Designing a nanobody against ketopantoate hydroxymethyltransferase

The target is ketopantoate hydroxymethyltransferase from Bacillales, possibly a single domain of it.

Target sequence: MITSHYLNEMATFTRGKVQKVVLNGSYEITGFQIKEVSEEELIMQYMVPNGSVAEITLLELKDSADQVISTNVVNVPITADSLLLHTIKLLEG

Starting nanobody: QVQLQESGGGLVQAGDSLRLSCAASGRTDSIKTMGWFRQAPGKEREFVAGIFWSYGITHYADFVKGRFTISRDNVKNTVYLQMNSLKPEDTAVYYCAAGRGSLLGDNEGLYDYWGQGTQVTVSS

Predicted complex (target, then binder):
Amino acid sequence: MITSHYLNEMATFTRGKVQKVVLNGSYEITGFQIKEVSEEELIMQYMVPNGSVAEITLLELKDSADQVISTNVVNVPITADSLLLHTIKLLEG
Amino acid sequence: QVQLQESGGGLVQAGDSLRLSCAASGRTDSIKTMGWFRQAPGKEREFVAGIFWSYGITHYADFVKGRFTISRDNVKNTVYLQMNSLKPEDTAVYYCAAGRGSLLGDNEGLYDYWGQGTQVTVSS
Repeated sequence: MITSHYLNEMATFTRGKVQKVVLNGSYEITGFQIKEVSEEELIMQYMVPNGSVAEITLLELKDSADQVISTNVVNVPITADSLLLHTIKLLEG
Repeated sequence: QVQLQESGGGLVQAGDSLRLSCAASGRTDSIKTMGWFRQAPGKEREFVAGIFWSYGITHYADFVKGRFTISRDNVKNTVYLQMNSLKPEDTAVYYCAAGRGSLLGDNEGLYDYWGQGTQVTVSS
């Protein structure tokens, strides 16, 4: 079983890699209001502006080399500025 | 399938407190987030508060200003909304919501399951 210490280290590494959020493969968000690690979890907060997309169908986190870190298939209409709190929990799989 | 049942609404006076409860049943192991929304007559439904189930991280709408507190009881699969210093403007139907994703926020599309709502009425 991976120890809590090393799960925290992996979350910290992942925080260092997250550079942007990409909506529907094209709209990019690079400003994070929060990008922090708590225990074994990476916690992010960012704003999806009104006018960016009509609806989020794919939400990706990417690193500086444009490699996908995580993917969420969703169905979220954007009719006003939307503040999203986004977590990634590192788990032994 | 997840079912959500709100309780604790009612008629109170301005300045009073109420505690709303939302019990989750069914496939509750799939729930990652829970939250409260409210809808006053003639207005759009708006976010009040949300919580990440596993770690208890919370988020509140700006209008809450420390008056409301969201909390959870993992044993009972229940989330609470403690509402203090109630104002007539807080009069609304309060809905419990739950999401399966790792996203919490003020957008209703983030939530997969909804309760029927409980009426809160604050008289002046």

The site includes the target's strand from S82 to K89, a loop around V76 and P77, and an acidic patch at E39, E40 and E41. Numbering is sequential along each chain and follows no antibody scheme. All structures and shifts in binding here are computed, not measured. Each trial changes the nanobody and is compared with the best design so far.

1. Q: Is the variant with F to R at position 52, Y to R at 55 and D to T at 106 predicted to bind more strongly? A: No, it is predicted to bind more weakly. Originally, F52 rests on target L85 and T87, Y55 lies against target E41 and K89, and D106 hydrogen-bonds to the target's L83 backbone. The variant cannot be placed reliably, so the cost of losing aromatic packing is only an inference.

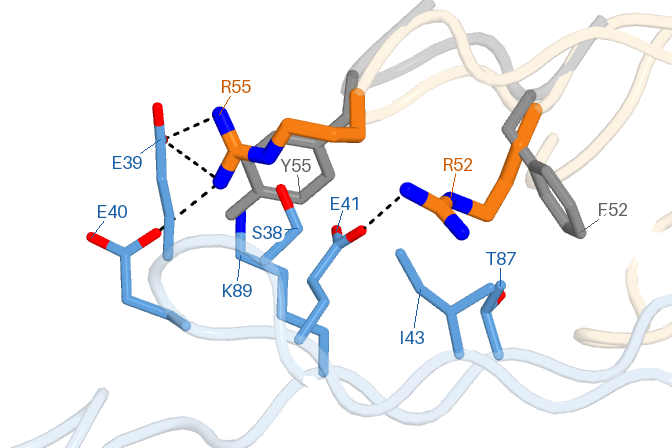
Y to R at 55 and F to R at 52, with old side chains gray, new ones orange, and target residues including E41, T87 and K89 blue. Here and below, any dashes link polar atoms that lie close in one sampled model; the text counts only contacts that most of the models share.

2. Q: Do L to V at position 103, G to L at 105 and G to K at 109 make a tighter or a looser binder? A: Much looser, by prediction. L103 packs against target L84 and H86, while G105 grazes target L83 and G109 target N75 and V76. No dependable pose emerges; valine may reach too little, or replacing glycines may strain CDR3.

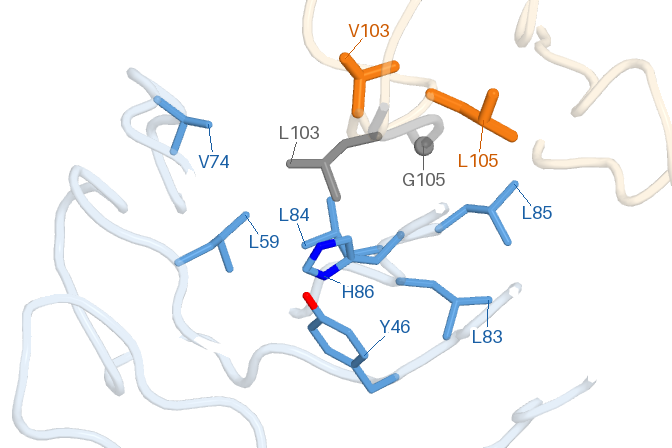
L to V at 103 and G to L at 105, with target L83, L84 and H86.

3. Q: Are Y to A at position 55, S to R at 102 and L to P at 110 neutral for binding? A: No, they are predicted to be detrimental. The changes remove the ring beside target E41 and the leucine against target V76, and alter a residue whose backbone pairs with target T87. The new pose is uncertain, but lost packing or proline's rigidity could be responsible.

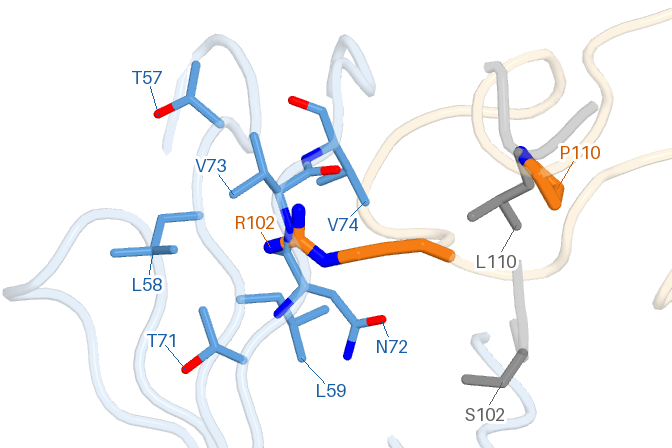
S to R at 102 and L to P at 110, overlaid on the earlier pose, with target L59, N72 and V74.

4. Q: Should Y to F at position 55, L to G at 103, N to T at 107 and G to N at 109 strengthen binding? A: No, predicted binding is far weaker. N107 hydrogen-bonds to target S82 and the P77 backbone, which threonine may not reach, and glycine cannot replace L103's packing against target L84. With no trustworthy pose, both explanations are tentative.

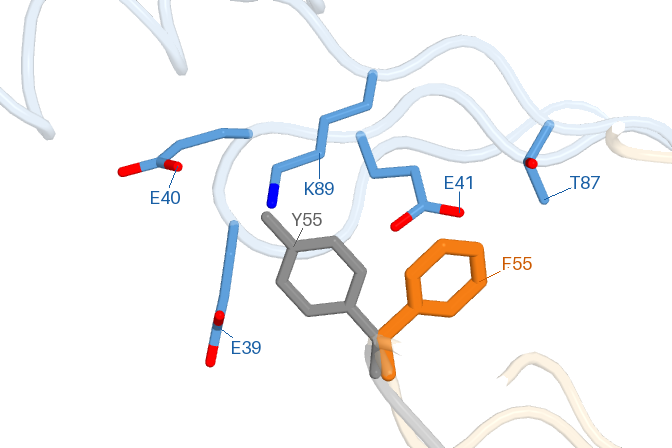
Y to F at 55, overlaid on the earlier pose, with target E41 and K89.

5. Q: Do F to I at position 52, S to R at 102 and G to R at 105 tighten or loosen binding? A: They are predicted to loosen it greatly. The original residues all meet the target strand, at L83, L85 and T87. The variant's contacts are unresolved, but bulky arginines may disturb that fit, and isoleucine may cover the strand less well than a ring.

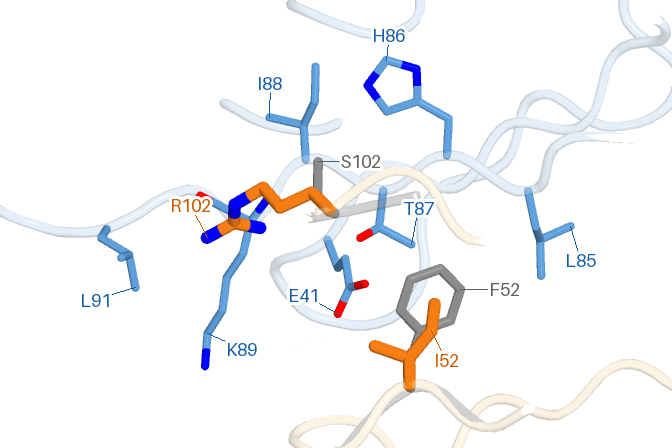
S to R at 102 and F to I at 52, overlaid on the earlier pose, with target L85, T87 and K89.

6. Q: Are I to D at position 57, L to S at 103, G to Y at 105 and G to L at 109 neutral? A: No, they are computed to be very harmful. Polar residues replace I57, against target I43, and L103, against target L84 and H86. Lost hydrophobic contact is a plausible cause, though there is no reliable pose to check.

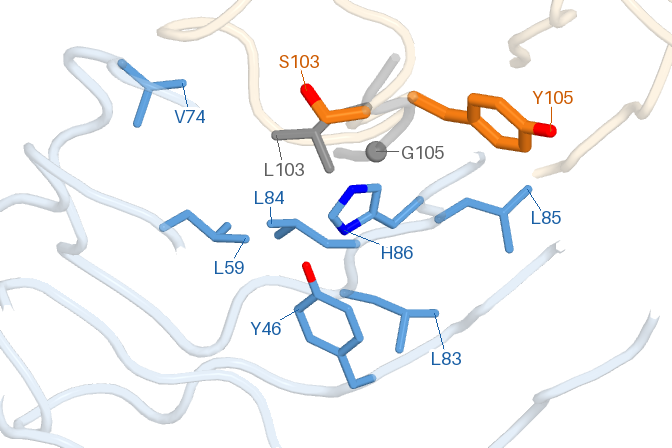
L to S at 103 and G to Y at 105, overlaid on the earlier pose, with target L83, L84 and H86.

7. Q: Are S to R at position 54, L to T at 104 and D to T at 106 predicted to strengthen binding? A: Yes, and all are carried forward. S54 has no consistent partner, whereas R54 forms salt bridges with target E39 and E41, probably outweighing repulsion from nearby target K89. T104 keeps its hold on target L85, and T106 adds backbone pairing with target L83. Nanobody K32 also reaches target E41, while Y55 moves from target K89 to S38 and I43, and I57 leaves target I43. No single change can be credited.

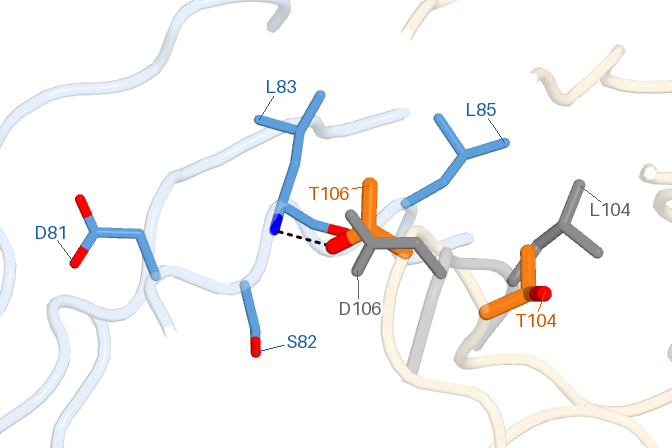
L to T at 104 and D to T at 106, with target S82, L83 and L85.

8. Q: Do I to N at position 57, L to Y at 103 and T to R at 106 give a tighter or a looser binder? A: Looser, in the model. N57 gains a hydrogen bond to target Q45 and R106 a salt bridge to target D81. However, the pose shifts, position 103 leaves target L59, N72 and H86 for V76 and L84, and backbone pairing with target L83, L85 and T87 disappears. The new side-chain bonds apparently cannot compensate.

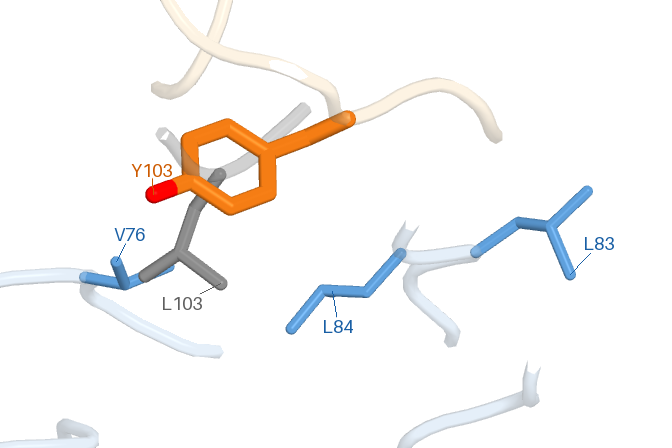
L to Y at 103, with the old binder overlaid on the new pose beside target V76, L83 and L84.

9. Q: Are F to Y at position 52, Y to R at 55 and L to I at 103 neutral? A: No, they are predicted to be beneficial and are kept. Y52 preserves the ring's packing and adds a hydrogen bond to target E41. R55 forms a salt bridge with target E39, and I103 adds target L84 to its neighbours. Nanobody R54 gains target E40 as K32 loses E41. R55 also occurs in trial 1, so its companions seem to matter.

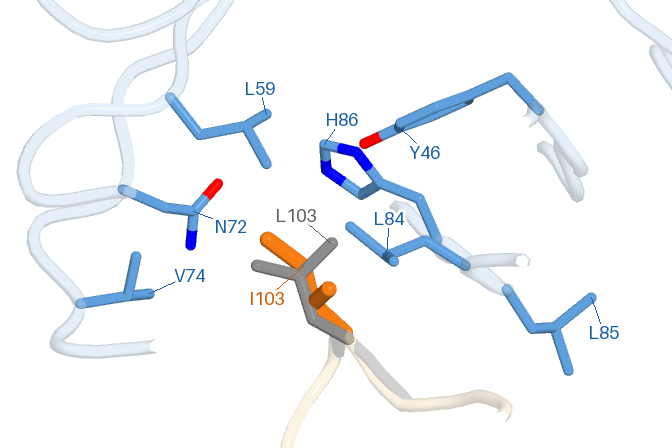
L to I at 103, with target L59, N72, L84 and H86.

10. Q: Are R to K at position 54 and G to N at 109 expected to strengthen binding? A: Yes, and both are retained. K54 keeps the bridges to target E39 and E41, giving up E40 but avoiding the close approach to K89. Unlike glycine, N109 hydrogen-bonds to the target's N75 backbone and rests on P77. Either change could explain the gain, which comes despite nanobody L110 leaving target L84.

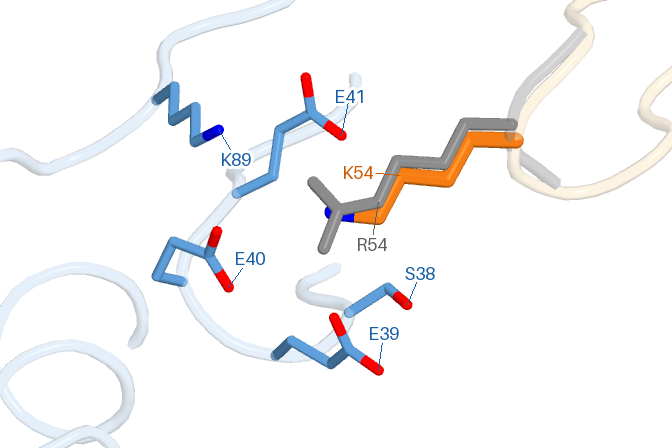
R to K at 54, with target E39, E40, E41 and K89.

11. Q: Do K to Y at position 32 and R to Y at 55 tighten or loosen binding? A: Predicted binding is far looser. K32 only brushes target E41 and T87, while R55 now bonds to target E36 and S38. The variant has no dependable placement, but removing positive charge beside an acidic surface is a likely cost.

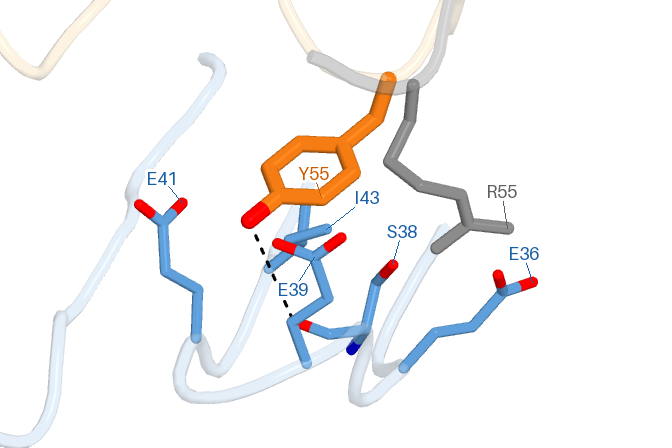
R to Y at 55, with target E36, S38, E39 and E41.

12. Q: Are T to R at position 106 and L to V at 110 neutral? A: No, the predicted loss is large. R106 gives up threonine's hydrogen bonds and packing with target L83, and the shorter V110 scarcely reaches target V76. As in trial 8, arginine at 106 accompanies lost backbone pairing, suggesting a poor fit there.

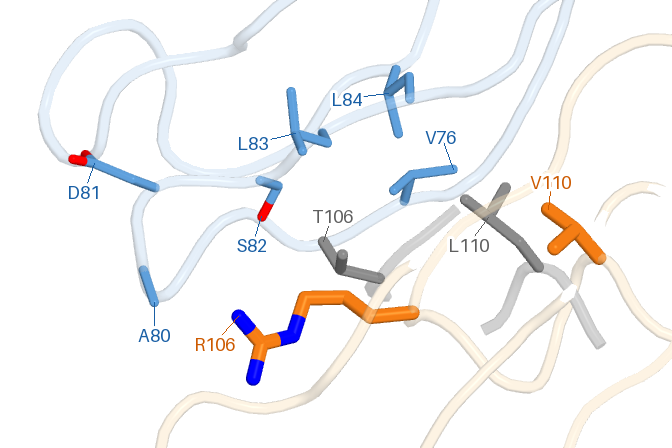
T to R at 106 and L to V at 110, with target V76, D81 and L83.

13. Q: Should S to K at position 102 and T to W at 104 strengthen binding? A: No, it is predicted to be much weaker. Backbone bonds to target T87 and L85 survive, and W104 packs against L85, so the contacts do not explain the drop. Added charge or bulk may be at fault.

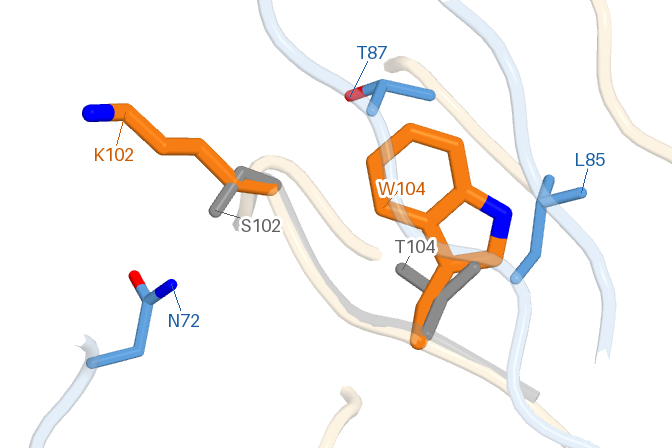
S to K at 102 and T to W at 104, with target N72, L85 and T87.

14. Q: Do S to Q at position 102, I to L at 103 and T to L at 104 make a tighter or a looser binder? A: Far looser, as modelled. These residues keep their contacts, and L104 adds packing against target L85. Nanobody R55 loses its hydrogen bond to target S38, which hardly accounts for so large an effect.

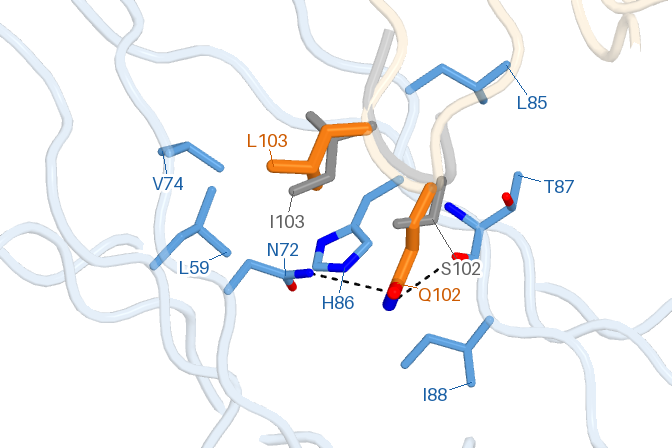
I to L at 103 and S to Q at 102, with target L59, N72, H86 and T87.

15. Q: Are R to Y at position 55, T to S at 104, G to L at 105 and T to M at 106 neutral? A: No, they are predicted to be strongly detrimental. The pose shifts: Y55 lacks arginine's bridge to target E36 and takes over contacts with target E41, I43 and T87 from Y52. Positions 104 and 106 lose their backbone pairing, and I103 pairs with target L85 instead, suggesting that CDR3 slips out of register.

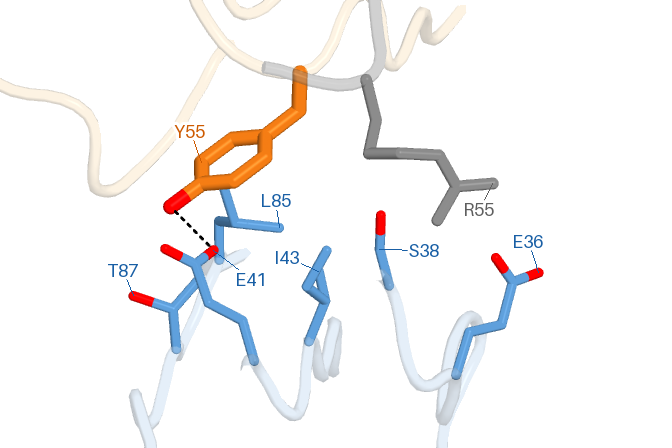
R to Y at 55, with target E36, E41, I43, L85 and T87.

16. Q: Are T to Y at position 33 and R to V at 100 predicted to strengthen binding? A: Yes, and both carry forward. Y33 packs against target L85, which threonine only skims, plausibly burying more hydrophobic surface. Neither residue at 100 makes a lasting target contact, though an indirect contribution is possible.

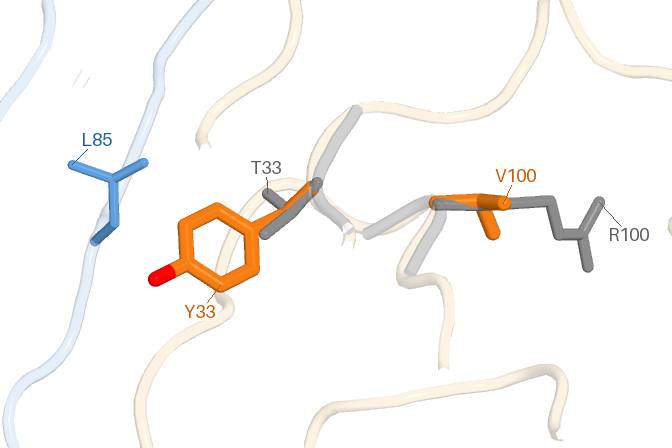
T to Y at 33 and R to V at 100, with target L85.

17. Q: Do K to R at position 54, I to V at 57, S to D at 102 and T to L at 104 tighten or loosen binding? A: They tighten predicted binding and are kept. R54 regains target E40, again near K89, while V57 loses packing against target I34. D102 and L104 preserve the backbone pairing. Nanobody K32 gains a hydrogen bond to target T87, and nanobody Y52 and H59 pack against target E41 and Q45 respectively, although N109 loses its bond to target N75. Two of these changes reverse earlier accepted ones, so the benefit may depend on the combination.

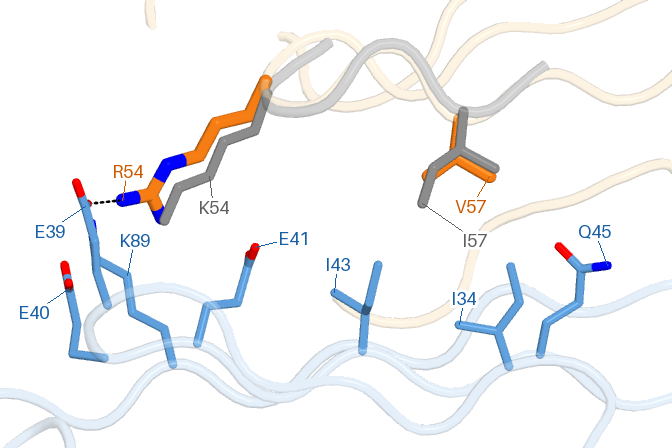
K to R at 54 and I to V at 57, with target I34, E39, E40, E41 and Q45.

Trial 17 gives the best design overall, predicted to bind far better than the start: QVQLQESGGGLVQAGDSLRLSCAASGRTDSIKYMGWFRQAPGKEREFVAGIYWRRGVTHYADFVKGRFTISRDNVKNTVYLQMNSLKPEDTAVYYCAAGVGDILGTNENLYDYWGQGTQVTVSS

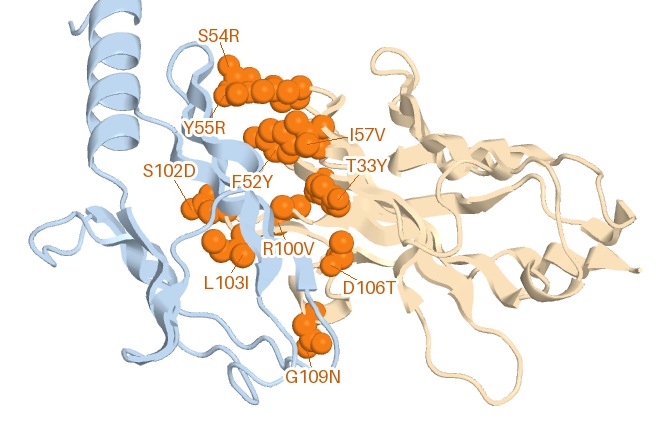
The final complex, with the target pale blue, the nanobody pale orange and side chains that differ from the start as orange spheres.

The predictions favor a CDR3 whose backbone at 102, 104 and 106 pairs with target T87, L85 and L83. Because changes always come in groups, side-chain preferences are inferences: S or D at 102, T or L at 104, G at 105 and T at 106. Position 103 favors a branched hydrophobic residue such as isoleucine against target L59, N72, L84 and H86. Nanobody N107, N109 and L110 cover the target's V76 and P77 loop, tyrosines at 33 and 52 cover target L85, and positive residues at 54 and 55 meet the acidic patch.

The predictions disfavor combinations that put R, K or Q at 102, shrink 103 or make it aromatic, add bulk at 105, lengthen 106, or remove the positive charges at 32 and 55. Above all, they argue against trading backbone pairing for new side-chain contacts.